Side-chain swaps in a minibinder against a bacterial DUF5615 protein

The target was a bacterial DUF5615 domain-containing protein, possibly a single domain of it, with this sequence: MKFLVDENVRKEVIEFLESSGYEVLLVPPGAEDEEIAQIAKETKSIILTHDQHFANILAYPPQEFSGIIRIKIHPPKAEDITAALHNLLNKLSYEEINKRLIVLEKDGFRIR

The starting binder was a helical miniprotein of 88 residues: GRRRLALAGVSPRLRRLFRELFERVREKYRYEIRDVRELAIALYDAFEDEYDELYDEYLEENGLPAEFSAEEFVELLLELLEEFMEEQ

Structure prediction before any mutation:
Amino acid sequence: MKFLVDENVRKEVIEFLESSGYEVLLVPPGAEDEEIAQIAKETKSIILTHDQHFANILAYPPQEFSGIIRIKIHPPKAEDITAALHNLLNKLSYEEINKRLIVLEKDGFRIR
Amino acid sequence: GRRRLALAGVSPRLRRLFRELFERVREKYRYEIRDVRELAIALYDAFEDEYDELYDEYLEENGLPAEFSAEEFVELLLELLEEFMEEQ
């Protein structure tokens, strides 16, 4: 499982994913959403983002992607995000994430 | 596919809530968005929480599972918005 992580995702979250054995790709600083989407498609990576626009299924149809995880946790504390990711990744396989939008919340997640 | 969500699956209450949201997005953008797909994108971006609540209410009222396809809901939304735009 590969993750494409935008510039707003905390270092601690990236370290959690890497220590869990996942490959992490970093978005180039300042990349526009269309560039991020293109990289995700080319690398077949799961988008991990704080940007609500990636949760817009009309703009980014999940069927065109290997998964989109929209972090909807406020305040965005790294410990809360890593705990939520840990729970999600323990419950869902790649096949269940692939081509889906997942809204990650502090106490769970929603699959679209 | 074989099945489409019919507008009949939208109760009068849900239709009213969708219409209220449609009117809010039209007013926010001063009625300048003429394309229904662009309007739906703007609706979500401006009113994410309200959109998500309507999505969940639609699933609940119709006994649909959480794994229900977002693409099918989008098709429903586009049909409703097109209908509302024609009424103006």

The target's site combined a helix-and-loop patch, comprising Q52, H53, A55, N56, I57, L58 and A59, with a basic surface formed by R70, K72, R100, R110 and R112. Helices 2 and 4 of the binder met the patch, while its acidic helix 3 faced the basic surface.

Structures and the effects of each swap were inferred by computation, not measured. Each variant was built from and compared with the template, meaning the best design up to that point.

With D45→N in binder helix 2, binding was expected to stay about level with the template. The aspartate had hydrogen-bonded to target H53 and N56 and made a backbone hydrogen bond with Q52. Asparagine, similar in shape but neutral, lost only the H53 bond, suggesting that neither this bond nor the charge was essential. D45 was retained.

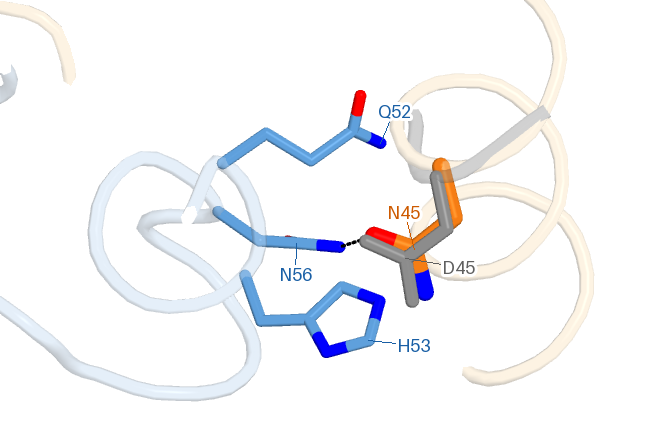
D45→N beside target Q52, H53 and N56, with the old side chain in gray, the new one in orange and target residues in blue. Throughout, dashed lines are the polar contacts of just the one model drawn; the text goes by what most predictions agree on, which may be fewer bonds.

The pairing of D45→E with E67→Q, in the binder's loop, was predicted to be a roughly neutral change. The longer glutamate kept the bond to target H53 but lost those to Q52 and N56. Q67 gave up a backbone hydrogen bond with target R100, as did binder I41 with N56, while binder E48 gained a hydrogen bond to target Q52. The polar network appeared to tolerate rearrangement, and neither swap was kept.

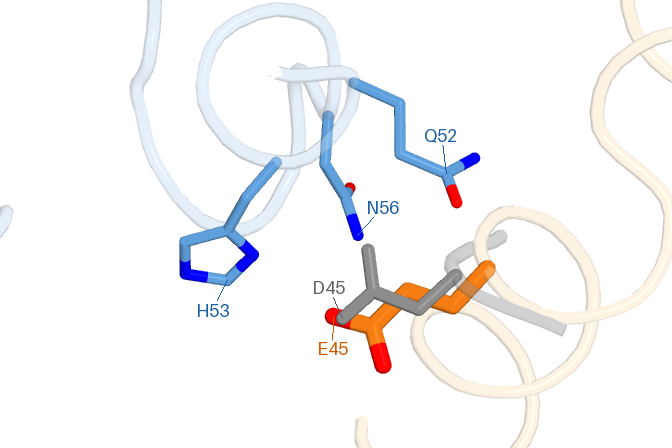
D45→E with target Q52, H53 and N56.

Against the target, the form carrying Y44→F in helix 2 and V74→T in helix 4 was modelled as performing better than the template. Phenylalanine still packed against target A55 and N56 but lacked the hydroxyl that had bonded to the A55 backbone. Threonine, a polar counterpart of valine, kept contact with target L58 and lost I57. These losses did not explain the gain, which could not be assigned to either swap alone. Both entered the template.

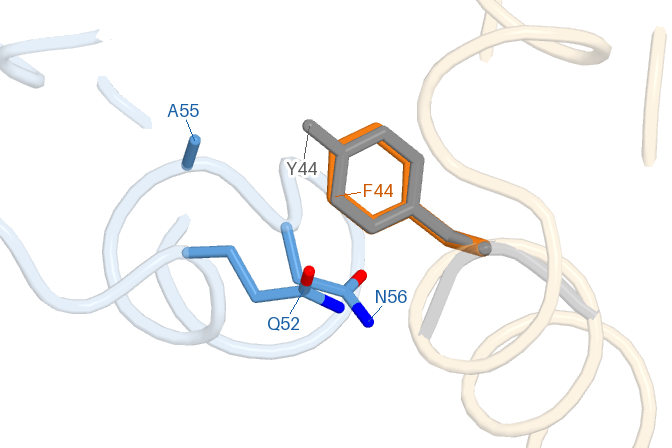
Y44→F with target Q52, A55 and N56.

Relative to this template, Y55→D in helix 3 lowered predicted affinity. The tyrosine had lain against target R112, whereas aspartate found no stable partner. Binder Y51 and D52 gained packing against R112 and K72 respectively, but the salt bridges from binder E48 to target R70 and from binder D56 to R112 disappeared, along with the bond from E67 to R100. A broad ring apparently served this arginine better than another short acid, and Y55 stayed.

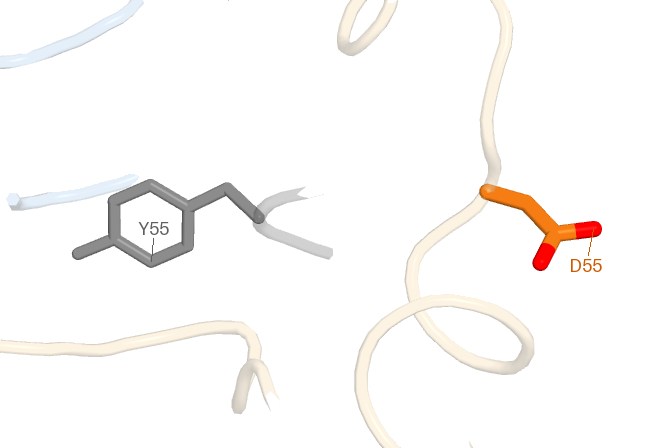
Y55→D, with the old binder laid onto the new pose and no target residue near enough to draw.

The predicted affinity of the F68→D variant increased. This loop phenylalanine had only grazed target R100 and R112. Aspartate packed against R100 and formed a salt bridge with it, and its backbone hydrogen-bonded to that of R112. Binder E67 lost its bond to R100 and binder A70 its contact with target I57, but supplying the arginine with a polar partner probably outweighed both. D68 was carried forward.

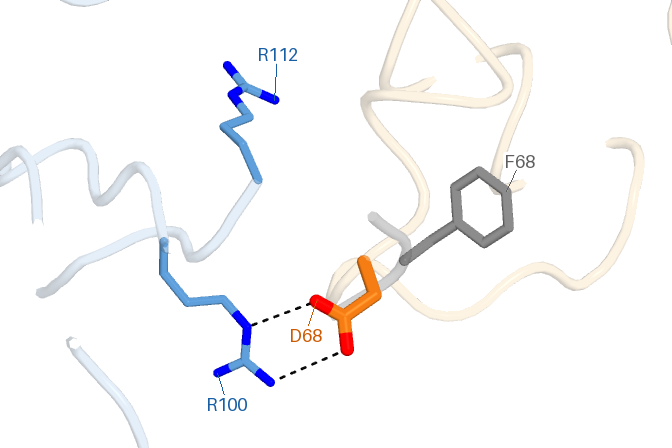
F68→D with target R100 and R112.

Once Y51→F was introduced in helix 3, binding was expected to fall far below that of the template. Neither ring made a lasting contact with the target, and the only difference noted was that binder A70 regained target I57. The contacts did not explain the drop, although the hydroxyl may have supported the binder's own structure. The swap was discarded.

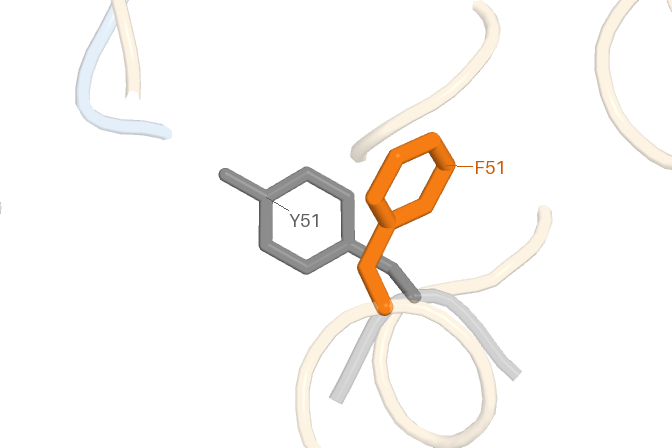
Y51→F, with no target residue within drawing range.

E23→R in helix 1 was computed to be an essentially neutral change. Neither side chain engaged the target, which probably explained why reversing the charge mattered so little. The template was unchanged.

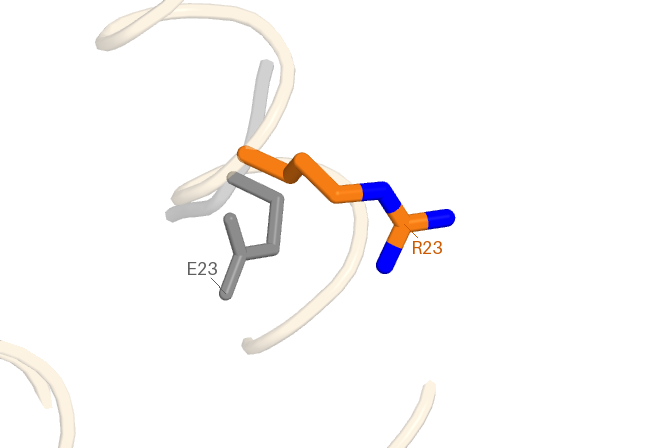
E23→R, with no target residue close enough to show.

The D68→M form performed worse than the template in the prediction. Like the original phenylalanine, methionine only brushed target R100 and R112, forfeiting the salt bridge and the backbone bond. Binder E67 recovered its bond to R100, and binder A70 shifted from target R112 to I57. A nonpolar side chain again seemed a poor partner for R100, and D68 remained.

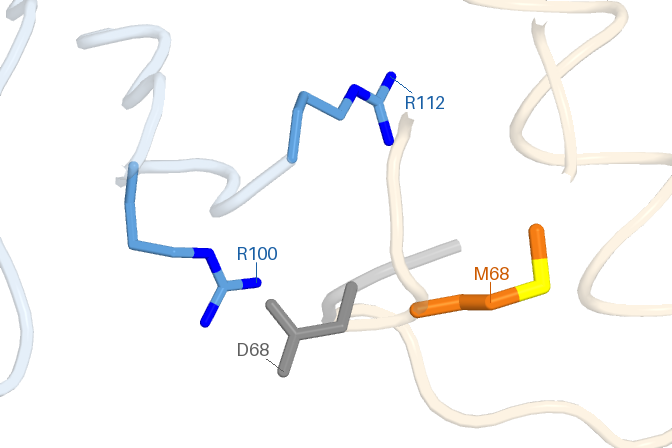
D68→M with target R100 and R112.

With the template as the baseline, F44→M raised computed affinity. The ring had packed against target A55 and N56; methionine kept N56 and exchanged A55 for L58. Its flexible, nonpolar chain plausibly fitted against the leucine more readily than a rigid ring could. M44 joined the template.

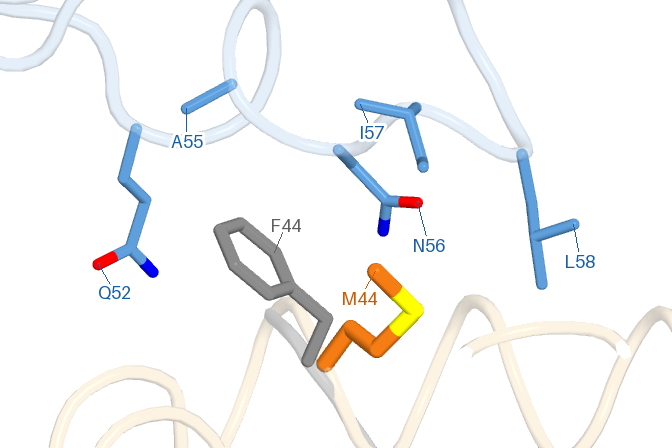
F44→M with target Q52, A55, N56, I57 and L58.

Predicted affinity was broadly maintained in the E53→R variant. Although this position lay in helix 3 among the binder's interacting acids, neither residue had a steady partner on the target. Sharing that helix was apparently not enough to make its charge matter. The swap was not adopted.

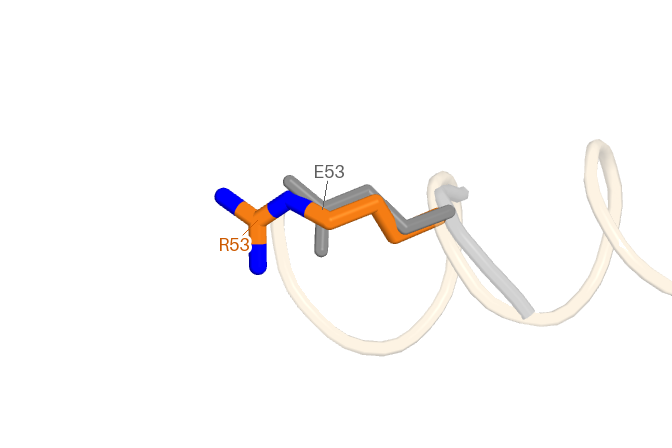
E53→R, with no target residue near enough to draw.

With L81→A in helix 4, binding was expected to decrease. Neither residue made sustained contact with the target, so the interface offered no explanation. Shortening a leucine can leave a cavity between helices, and the binder's own packing may have suffered. L81 was kept.

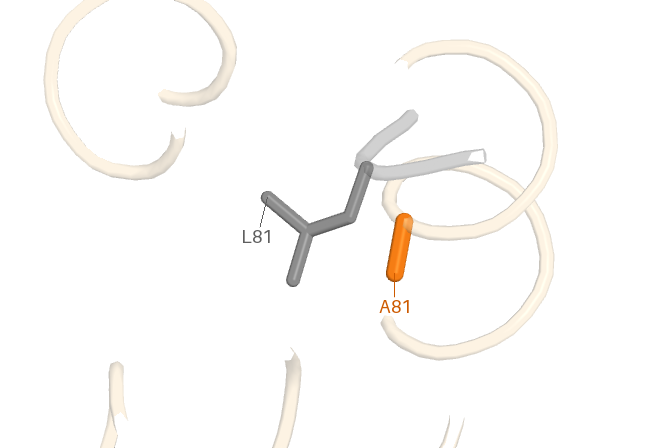
L81→A, with no target residue within drawing range.

Y51→F, now made on the template containing M44, was predicted to give a worse binder. The position again lacked any consistent target contact. The penalty was smaller than before but in the same direction, supporting an indirect role for the hydroxyl. Tyrosine stayed.

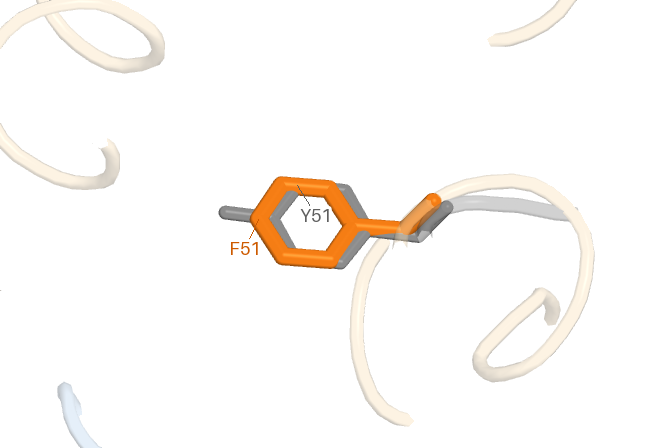
Y51→F in the M44 background, with no target residue close enough to show.

Against the target, the A70→G form was modelled as performing worse than the template. This helix 4 alanine had rested against target R112, while glycine made only glancing contact with it and I57. Binder D68 also lost its salt bridge to target R100, though E67 regained a backbone bond there. Removing the methyl group probably cost packing and loosened the adjoining loop, so A70 was retained.

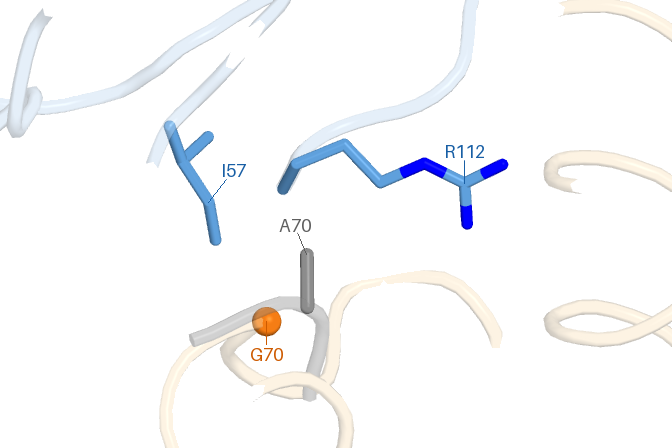
A70→G with target I57 and R112.

Compared with the template, M44→F together with E71→P in helix 4 lowered predicted affinity. Phenylalanine returned from target L58 to A55, and proline lost the glutamate's faint contacts with target I57 and Q63. Binder T74 lost I57, which it had regained in the template, while binder E48 gained packing on target Q52 and D68 a backbone bond with I111. The outcome agreed with the earlier preference for methionine, but the proline's share was unresolved. Neither swap was kept.

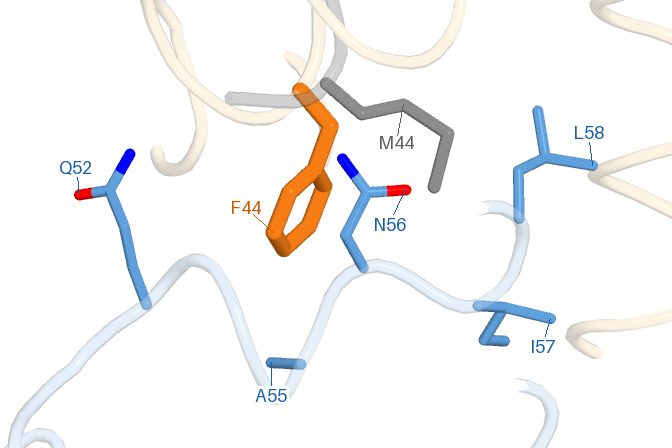
M44→F with target Q52, A55, N56, I57 and L58.

The D68→N variant's computed affinity was approximately maintained. Asparagine replaced the salt bridge to target R100 with a hydrogen bond and lost the backbone bond with R112, while binder I41 gained contact with target A59. A short side chain able to accept a hydrogen bond from R100 therefore seemed sufficient, even without a charge. The template kept D68.

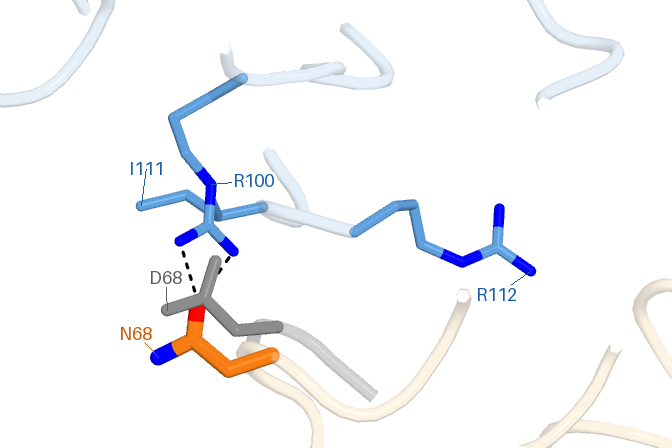
D68→N with target R100, I111 and R112.

When D68→K was combined with L78→F in helix 4, binding was expected to decrease sharply. Lysine lost the salt bridge and the R112 bond, making only a backbone hydrogen bond with target R100, as binder E67 now did too. F78 packed against target L58, which the leucine had scarcely reached in the template, and binder T74 lost target I57. Repulsion between lysine and the arginines was plausible, but crowding by the ring could not be excluded. Both swaps were dropped.

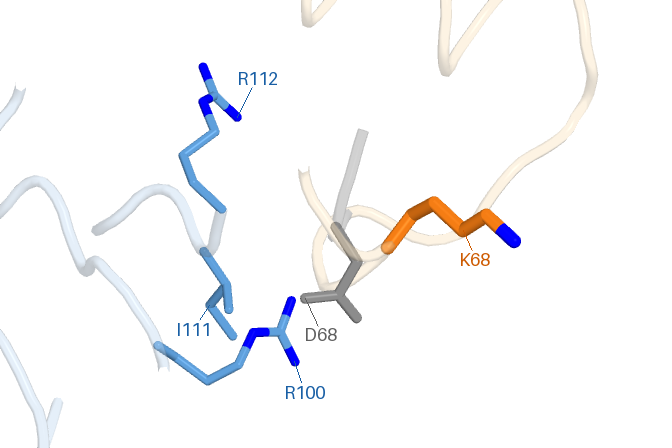
D68→K with target R100, I111 and R112.

D52→R in helix 3 was predicted to give a far worse binder. The aspartate had formed salt bridges with both target K72 and R112, whereas the arginine variant could not be placed on the target with confidence. Its contacts were therefore unknown, but a bulky positive group between two basic residues was a likely cause. D52 was retained.

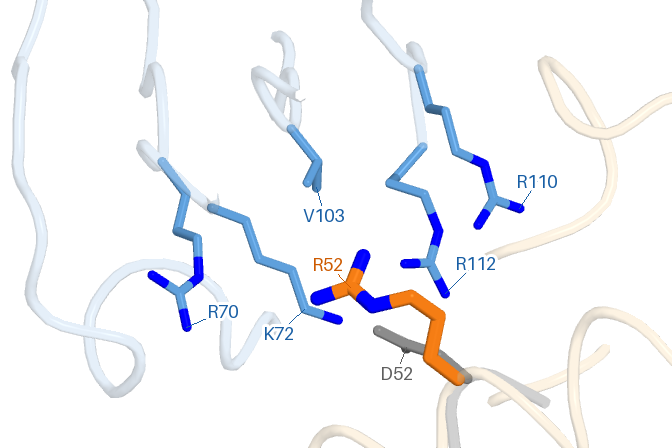
D52→R, laid onto the earlier design's pose, with target R70, K72, V103, R110 and R112.

The best design overall carried Y44→M, F68→D and V74→T. It had a confidently modelled interface, was predicted to bind far better than the starting binder, and had this sequence: GRRRLALAGVSPRLRRLFRELFERVREKYRYEIRDVRELAIALMDAFEDEYDELYDEYLEENGLPAEDSAEEFTELLLELLEEFMEEQ

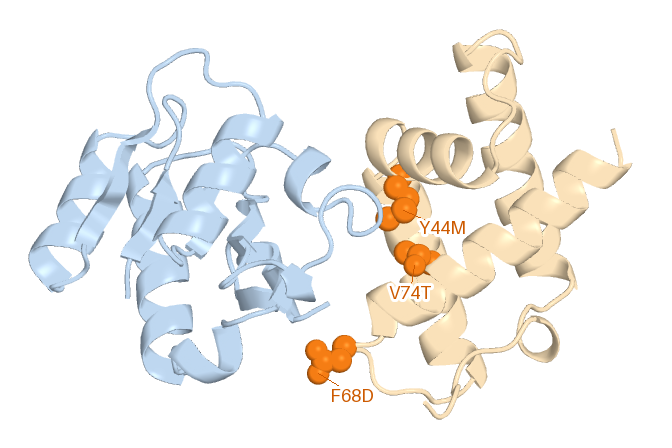
The final complex, with the target in pale blue, the binder in pale orange and side chains differing from the start as orange spheres.

Taken together, the predictions favored a binder that met the target's basic surface with well-placed acids. Binder D52 paired with target K72 and R112, supported by E48, D49 and D56, which paired with R70, K72 and R110 but were not varied. Binder position 68 favored a short polar partner for target R100, either aspartate or asparagine. Target R112 also appeared to need packing, supplied by the ring of binder Y55 and the methyl group of A70.

At the helix-and-loop patch, the predictions favored methionine over phenylalanine at binder position 44, against target N56 and L58. Binder I41 and T74 completed the packing around target I57 and L58, and position 45 tolerated an acid or an amide. The changes to avoid were a positive charge at binder position 52 and probably 68, a nonpolar residue at 68, aspartate at 55 and glycine at 70. The predictions also favored preserving binder Y51 and L81, although neither steadily touched the target.